# Designing a minibinder against FtsA

A methionine on one of FtsA's helices lies among several side chains of our starting binder, offering them a flexible, greasy surface. Charged residues flank it, and a separate stretch near the target's C-terminus is rich in phenylalanine and isoleucine. The target is the cell division protein FtsA from Verrucomicrobiota, and the binder has 85 residues.

Target sequence: MPLDVEDVVFGGLASAQVVLTQHQKDLGALVIDIGGGTTDYILYADGAVKQSGCIAIGGDHITNDISMGLRIPMARAEKLKIEEGSCVLGNCFPGEMILLKDDSGFAGKEIERETLNTIIHMRLRETLELLKRRLDEEPFINYLGGGIFITGGCSLLNGIDNLAEEIFEMPAHAAHAQTTSGVTAAVENPQFSTAIGLIKYAQAVQTDRPARGFGRILGRIFSGRR

Starting binder: RSELERLQAMVDAGASQREIEDAIDEMMARGIRPQLLRVDGDTAYFFFQDGSESRLLRVTRQDSGEYTAEMSPITLSEAIRIIAQ

The methionine is the target's Met122, and the binder's Leu37, Phe47, Gln49 and Leu76 all touch it. The binder's third helix runs past the target's Gly69 and Ile119, while its sheet and second helix meet the target's hydrophobic stretch from Phe214 to Phe222.

Every structure here is computed, and every verdict on binding comes from a prediction, not a measurement. All changes are to the binder, and each variant is compared with the baseline, the best design up to that point.

## 1. Gln49Phe and Ile83Gln

Gln49, on the second strand, hydrogen-bonds to the backbone of the target's Met122 and rests against Met122 and Arg125. Ile83, in the third helix, touches the target's Gly69 and Ile119.

Predicted affinity decreases sharply, and the model finds no reliable way to dock the pair. One change removes a hydrogen-bonding group and the other makes a hydrophobic contact polar, so either could be responsible.

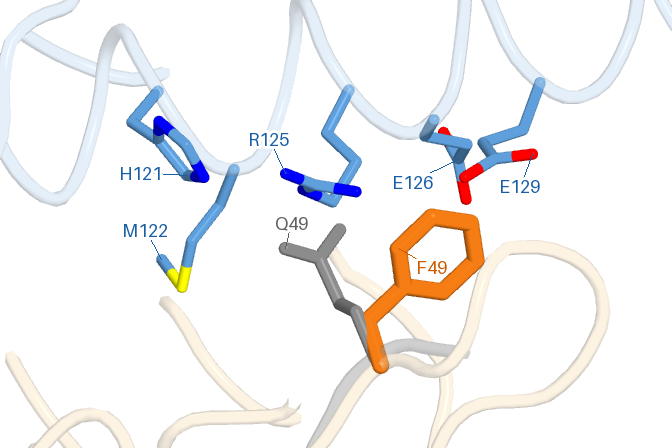
Gln49Phe laid onto the baseline's pose near the target's Met122 and Arg125, with the old side chain gray, the new one orange and target residues blue. In every panel, a dashed line is a polar contact in that particular model; the description keeps to bonds found in a majority of the models.

## 2. Ile80Met

Ile80, also in the third helix, sits against the target's Asp65, Met68 and Ile119.

Methionine here is expected to reduce affinity greatly, and the binder's placement becomes uncertain. Both residues are hydrophobic, which suggests that isoleucine's compact, branched shape matters.

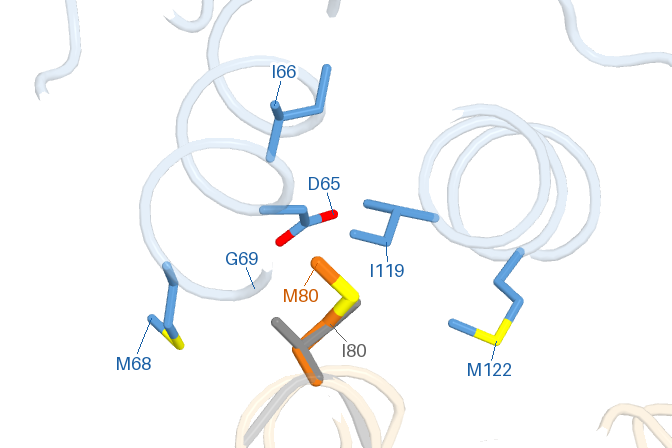
Ile80Met superimposed on the baseline's pose beside the target's Asp65, Met68 and Ile119.

## 3. Tyr67Phe

From the fourth strand, Tyr67 leans on the target's Leu218 and Phe222.

Predicted affinity is essentially unchanged. Phenylalanine keeps the same contacts, so the hydroxyl appears dispensable. The baseline retains tyrosine.

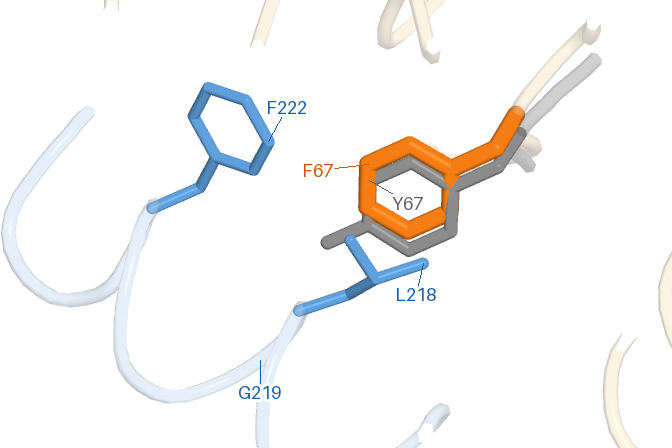
Tyr67Phe with the target's Leu218 and Phe222.

## 4. Gln49Tyr

This variant changes only the glutamine that hydrogen-bonds to the target's Met122 backbone.

Predicted affinity decreases. Tyrosine lies against the target's Glu126 and Glu129, giving up the contacts with Met122 and Arg125. Contacts gained elsewhere apparently cannot make up for the lost hydrogen bond and packing.

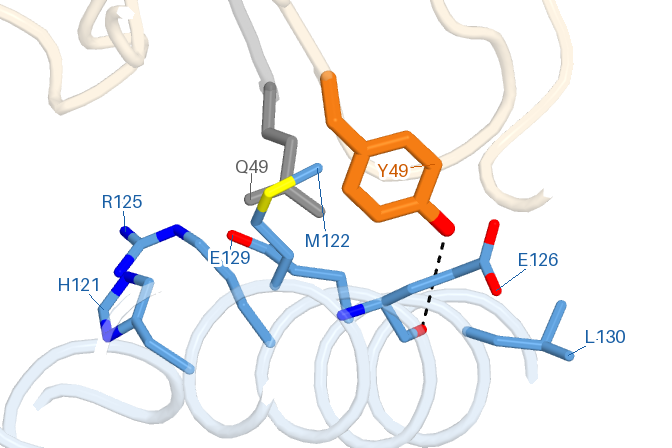
Gln49Tyr among the target's Met122, Arg125, Glu126 and Glu129.

## 5. Ala84Thr

Ala84 ends the third helix, touching the target's Gly69 and hydrogen-bonding through its backbone to the target's Arg71.

A large drop in predicted affinity follows, with no dependable model of the complex. Glycine has no side chain, so the two chains can approach closely here, probably too closely for a branched threonine.

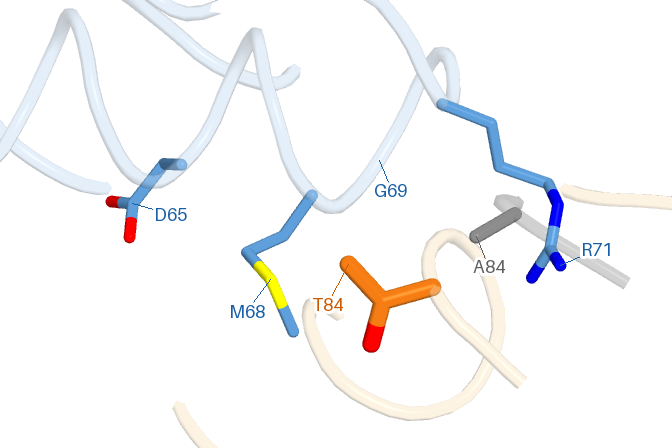
Ala84Thr next to the target's Gly69 and Arg71.

## 6. Leu76Ala

Leu76 reaches from the third helix to the target's Met122, Arg123 and Glu126.

The change is expected to reduce affinity severely, and no convincing bound arrangement emerges. Alanine is probably too short to cover the methionine and the nonpolar stems of its charged neighbors.

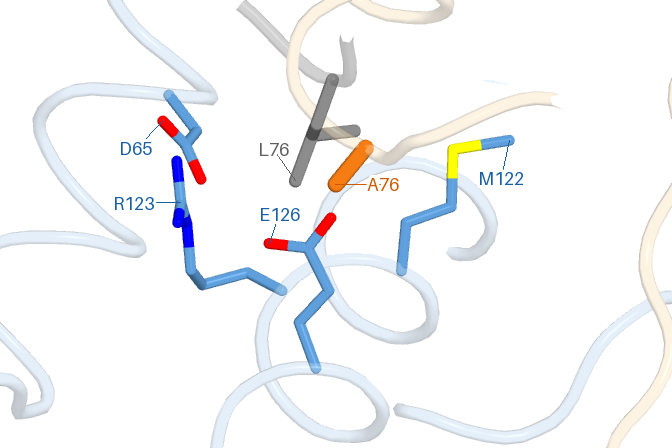
Leu76Ala facing the target's Met122, Arg123 and Glu126.

## 7. Gly51Arg

Gly51, in the loop after the second strand, only grazes the target's Glu129.

Predicted affinity increases, and Arg51 joins the baseline. The backbones of both Arg51 and the binder's Ser52 now hydrogen-bond to Glu129. No salt bridge appears, so the benefit may come from a less flexible loop, perhaps helped by positive charge near the glutamate.

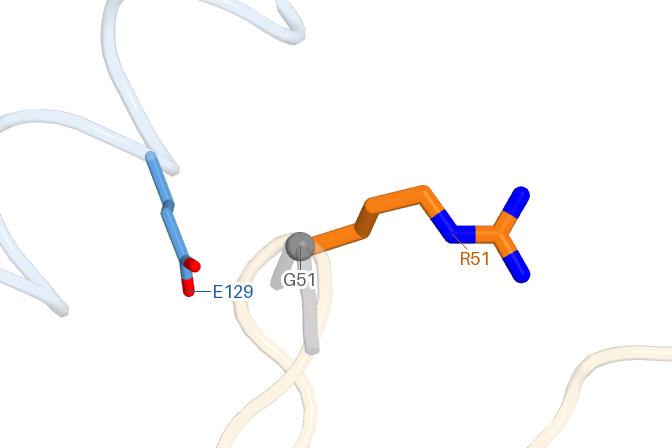
Gly51Arg beside the target's Glu129.

## 8. Phe46Leu

Phe46, on the second strand, nestles among the target's Phe214, Ile217, Leu218 and Ile221.

Leucine is expected to enhance affinity, and it is carried forward. In this model it touches only Phe214. The binder's Val39 gains the target's Phe222, while its Pro34 and Leu57 lose Phe214. The binder's Arg33 also stops crowding the target's Arg125, which may ease repulsion, but the contacts do not clearly explain the gain.

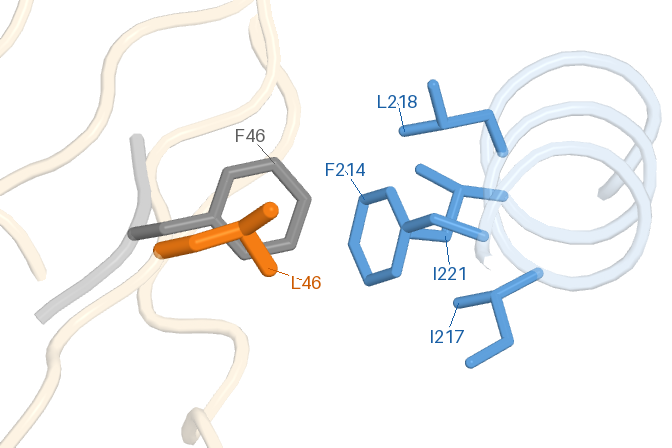
Phe46Leu with the target's Phe214, Ile217, Leu218 and Ile221.

## 9. Gln35Lys and Ala44Tyr

Gln35, on the first strand, contacts the target's Leu89 and Thr118. Ala44, on the second, touches the target's Phe222.

Together the changes increase predicted affinity, and both enter the baseline. Lysine keeps glutamine's contacts, although it sits near the target's positively charged Arg125. Tyrosine reaches Leu218 as well as Phe222. The binder also shifts, bringing its Gln17 and Ile20 against the target's Phe214 and its Met28 against Arg220. The extra packing may help, but this variant cannot divide the credit.

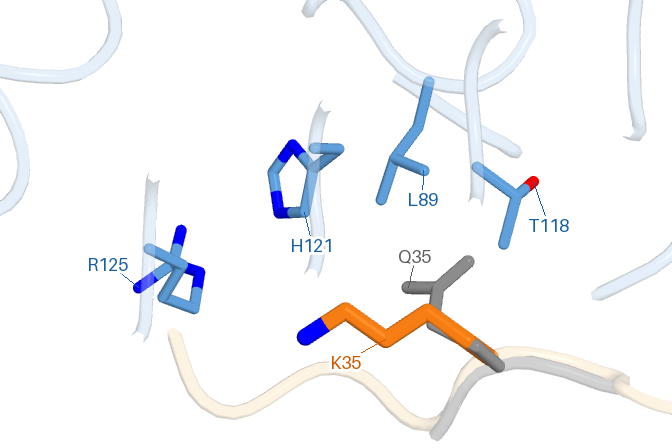
Gln35Lys near the target's Leu89, Thr118 and Arg125.

## 10. Asp22Glu and Arg61Tyr

Asp22, in the second helix, forms a salt bridge with the target's Arg216. Arg61, on the third strand, now has no lasting contact with the target.

Predicted affinity holds about level, so the baseline stands. As the binder shifts, Glu22 loses the salt bridge and Tyr61 meets the target's Arg212. The effects may cancel, or both may be small.

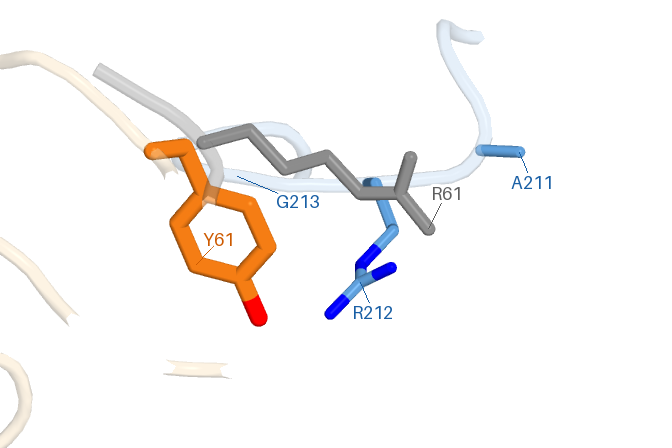
Arg61Tyr alongside the target's Arg212.

## 11. Lys35Phe and Ala84Gly

Lys35 lies on the target's Leu89 and Thr118, and Ala84 on its Gly69.

This pairing is expected to reduce affinity substantially. Phe35 adds a contact with the target's Met122, while Gly84 keeps the backbone bond to Arg71 but loses Gly69. The binder moves, and its Gln17, Ile20 and Glu21 leave the target's Phe214. Glycine may loosen the helix end, or the new ring may displace the binder.

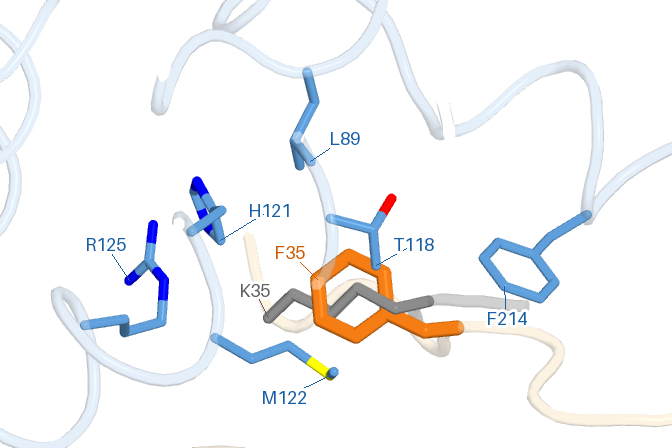
Lys35Phe with the target's Leu89, Thr118 and Met122.

## 12. Pro34Leu

Pro34, in the loop before the first strand, now rests on the target's Ile221.

Predicted affinity decreases steeply, leaving no trustworthy docked structure. Proline restricts the backbone, and leucine may fail to hold the loop in shape.

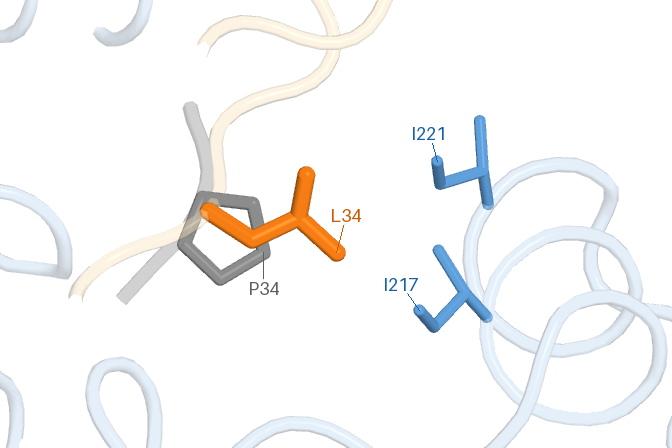
Pro34Leu near the target's Ile217 and Ile221.

## 13. Ala84Phe

An aromatic ring replaces the methyl group that touches the target's Gly69.

The result is a large decrease in predicted affinity, and the model cannot settle on a complex. As with threonine, lack of room is the likely cause.

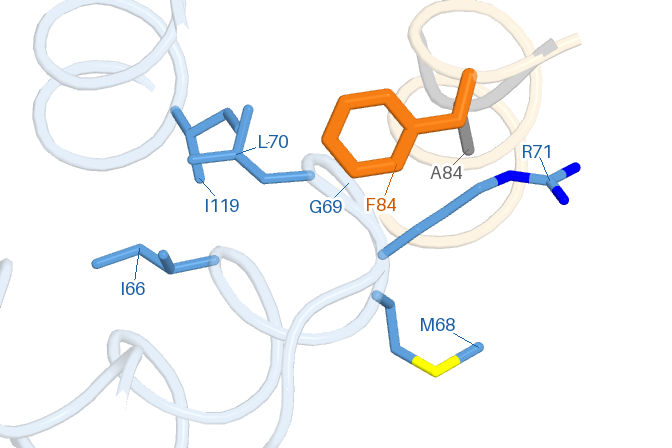
Ala84Phe overlaid on the baseline's pose by the target's Met68, Gly69 and Arg71.

## 14. Tyr44Ala

Tyr44, which covers the target's Leu218 and Phe222, returns to alanine.

There is little difference in predicted affinity, and tyrosine stays in the baseline. Alanine still touches Phe222, and a shift lets the binder's Glu21 engage the target's Arg216 and Leu218 in place of Phe214. The ring thus seems optional, pointing to Lys35 as the main source of variant 9's gain, though lysine's own contacts do not show why.

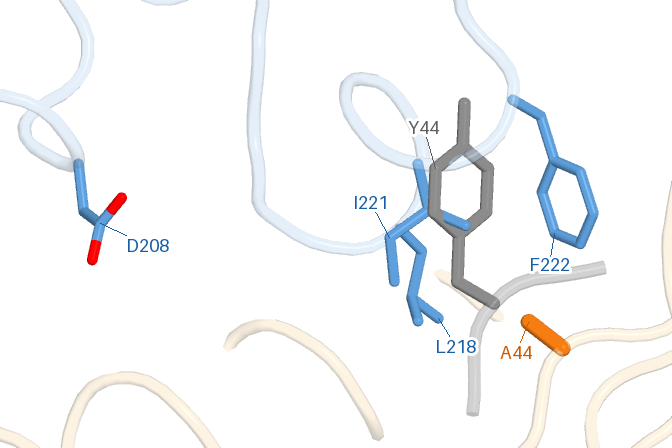
Tyr44Ala with the target's Leu218 and Phe222.

## 15. Lys35Gln and Ile80Leu

Lys35, beside the target's Leu89 and Thr118, reverts to glutamine. Ile80, against the target's Asp65, Met68 and Ile119, becomes its isomer.

Predicted affinity decreases markedly. Gln35 keeps its packing partners, but Leu80 loses Met68, and the binder's Leu37, Ser52 and Leu76 lose the target's Met122, Leu130 and Glu126, respectively. A poor fit at position 80 would agree with variant 2, although giving up lysine may also contribute.

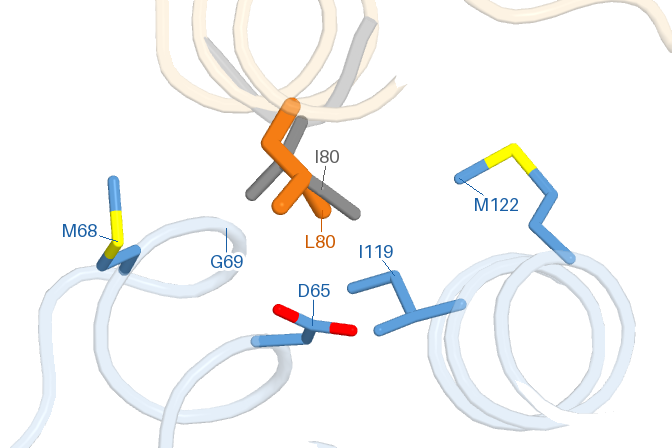
Ile80Leu among the target's Asp65, Met68 and Ile119.

## 16. Met28Trp and Gln49Trp

Met28, in the second helix, touches the target's Arg220, and Gln49 still bonds to the target's Met122 backbone.

The tryptophans are expected to reduce affinity heavily, and no credible binding mode remains. Every aromatic tried at position 49 has accompanied a decrease, but Trp28 could share the blame.

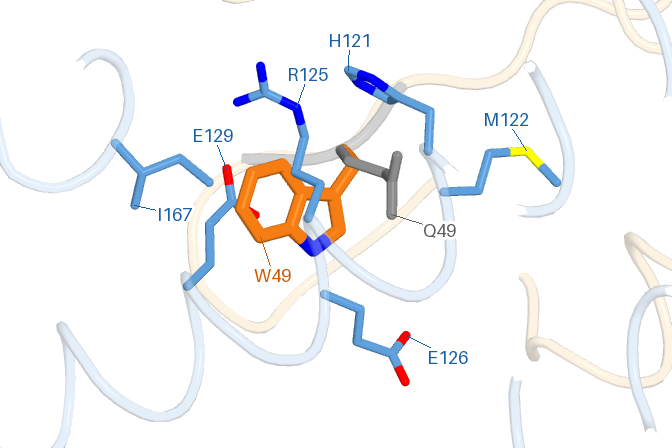
Gln49Trp placed on the baseline's pose near the target's Met122, Arg125 and Glu126.

## 17. Ser52Asp

The loop residue Ser52 touches the target's Glu129 and Leu130, and hydrogen-bonds to Arg133 and, through its backbone, to Glu129.

Predicted affinity falls a long way. Aspartate forms a salt bridge with Arg133, but the backbone bonds from binder positions 51 and 52 to Glu129 disappear, as does the Leu130 contact. Its negative charge probably pushes the loop away from the glutamate.

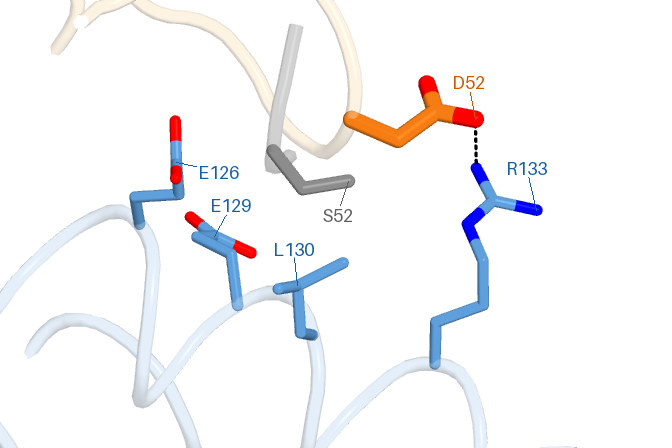
Ser52Asp with the target's Glu129, Leu130 and Arg133.

## The final design

The best design is variant 9, carrying Gln35Lys, Ala44Tyr, Phe46Leu and Gly51Arg. Its predicted affinity is far above that of the starting binder, and its interface is modelled with confidence.

Final binder: RSELERLQAMVDAGASQREIEDAIDEMMARGIRPKLLRVDGDTYYLFFQDRSESRLLRVTRQDSGEYTAEMSPITLSEAIRIIAQ

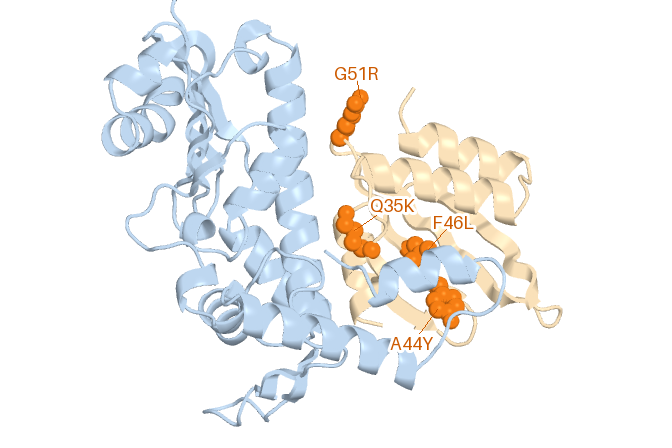
The final complex, with the target pale blue, the binder pale orange and side chains that differ from the start shown as orange spheres.

## What this target wants

The predictions favor a closely fitted third helix: leucine at binder position 76 over the target's Met122, isoleucine at 80 against Met68 and Ile119, and a small alanine at 84 opposite Gly69. Ile83 fits this hydrophobic face too, though it is never changed alone.

Along the target's Met122 helix, they favor a hydrogen-bonding glutamine at binder position 49, with arginine at 51 and serine at 52 in a loop whose backbone meets Glu129. Lysine appears preferable at 35.

Against the target's Phe214 to Phe222 stretch, the models favor proline at binder position 34 and leucine over phenylalanine at 46. They accept alanine or tyrosine at 44, and tyrosine or phenylalanine at 67.

They argue against aromatics at 49, extra bulk at 84, shortening Leu76, reshaping Ile80, and an acid at 52, even one that gains a salt bridge.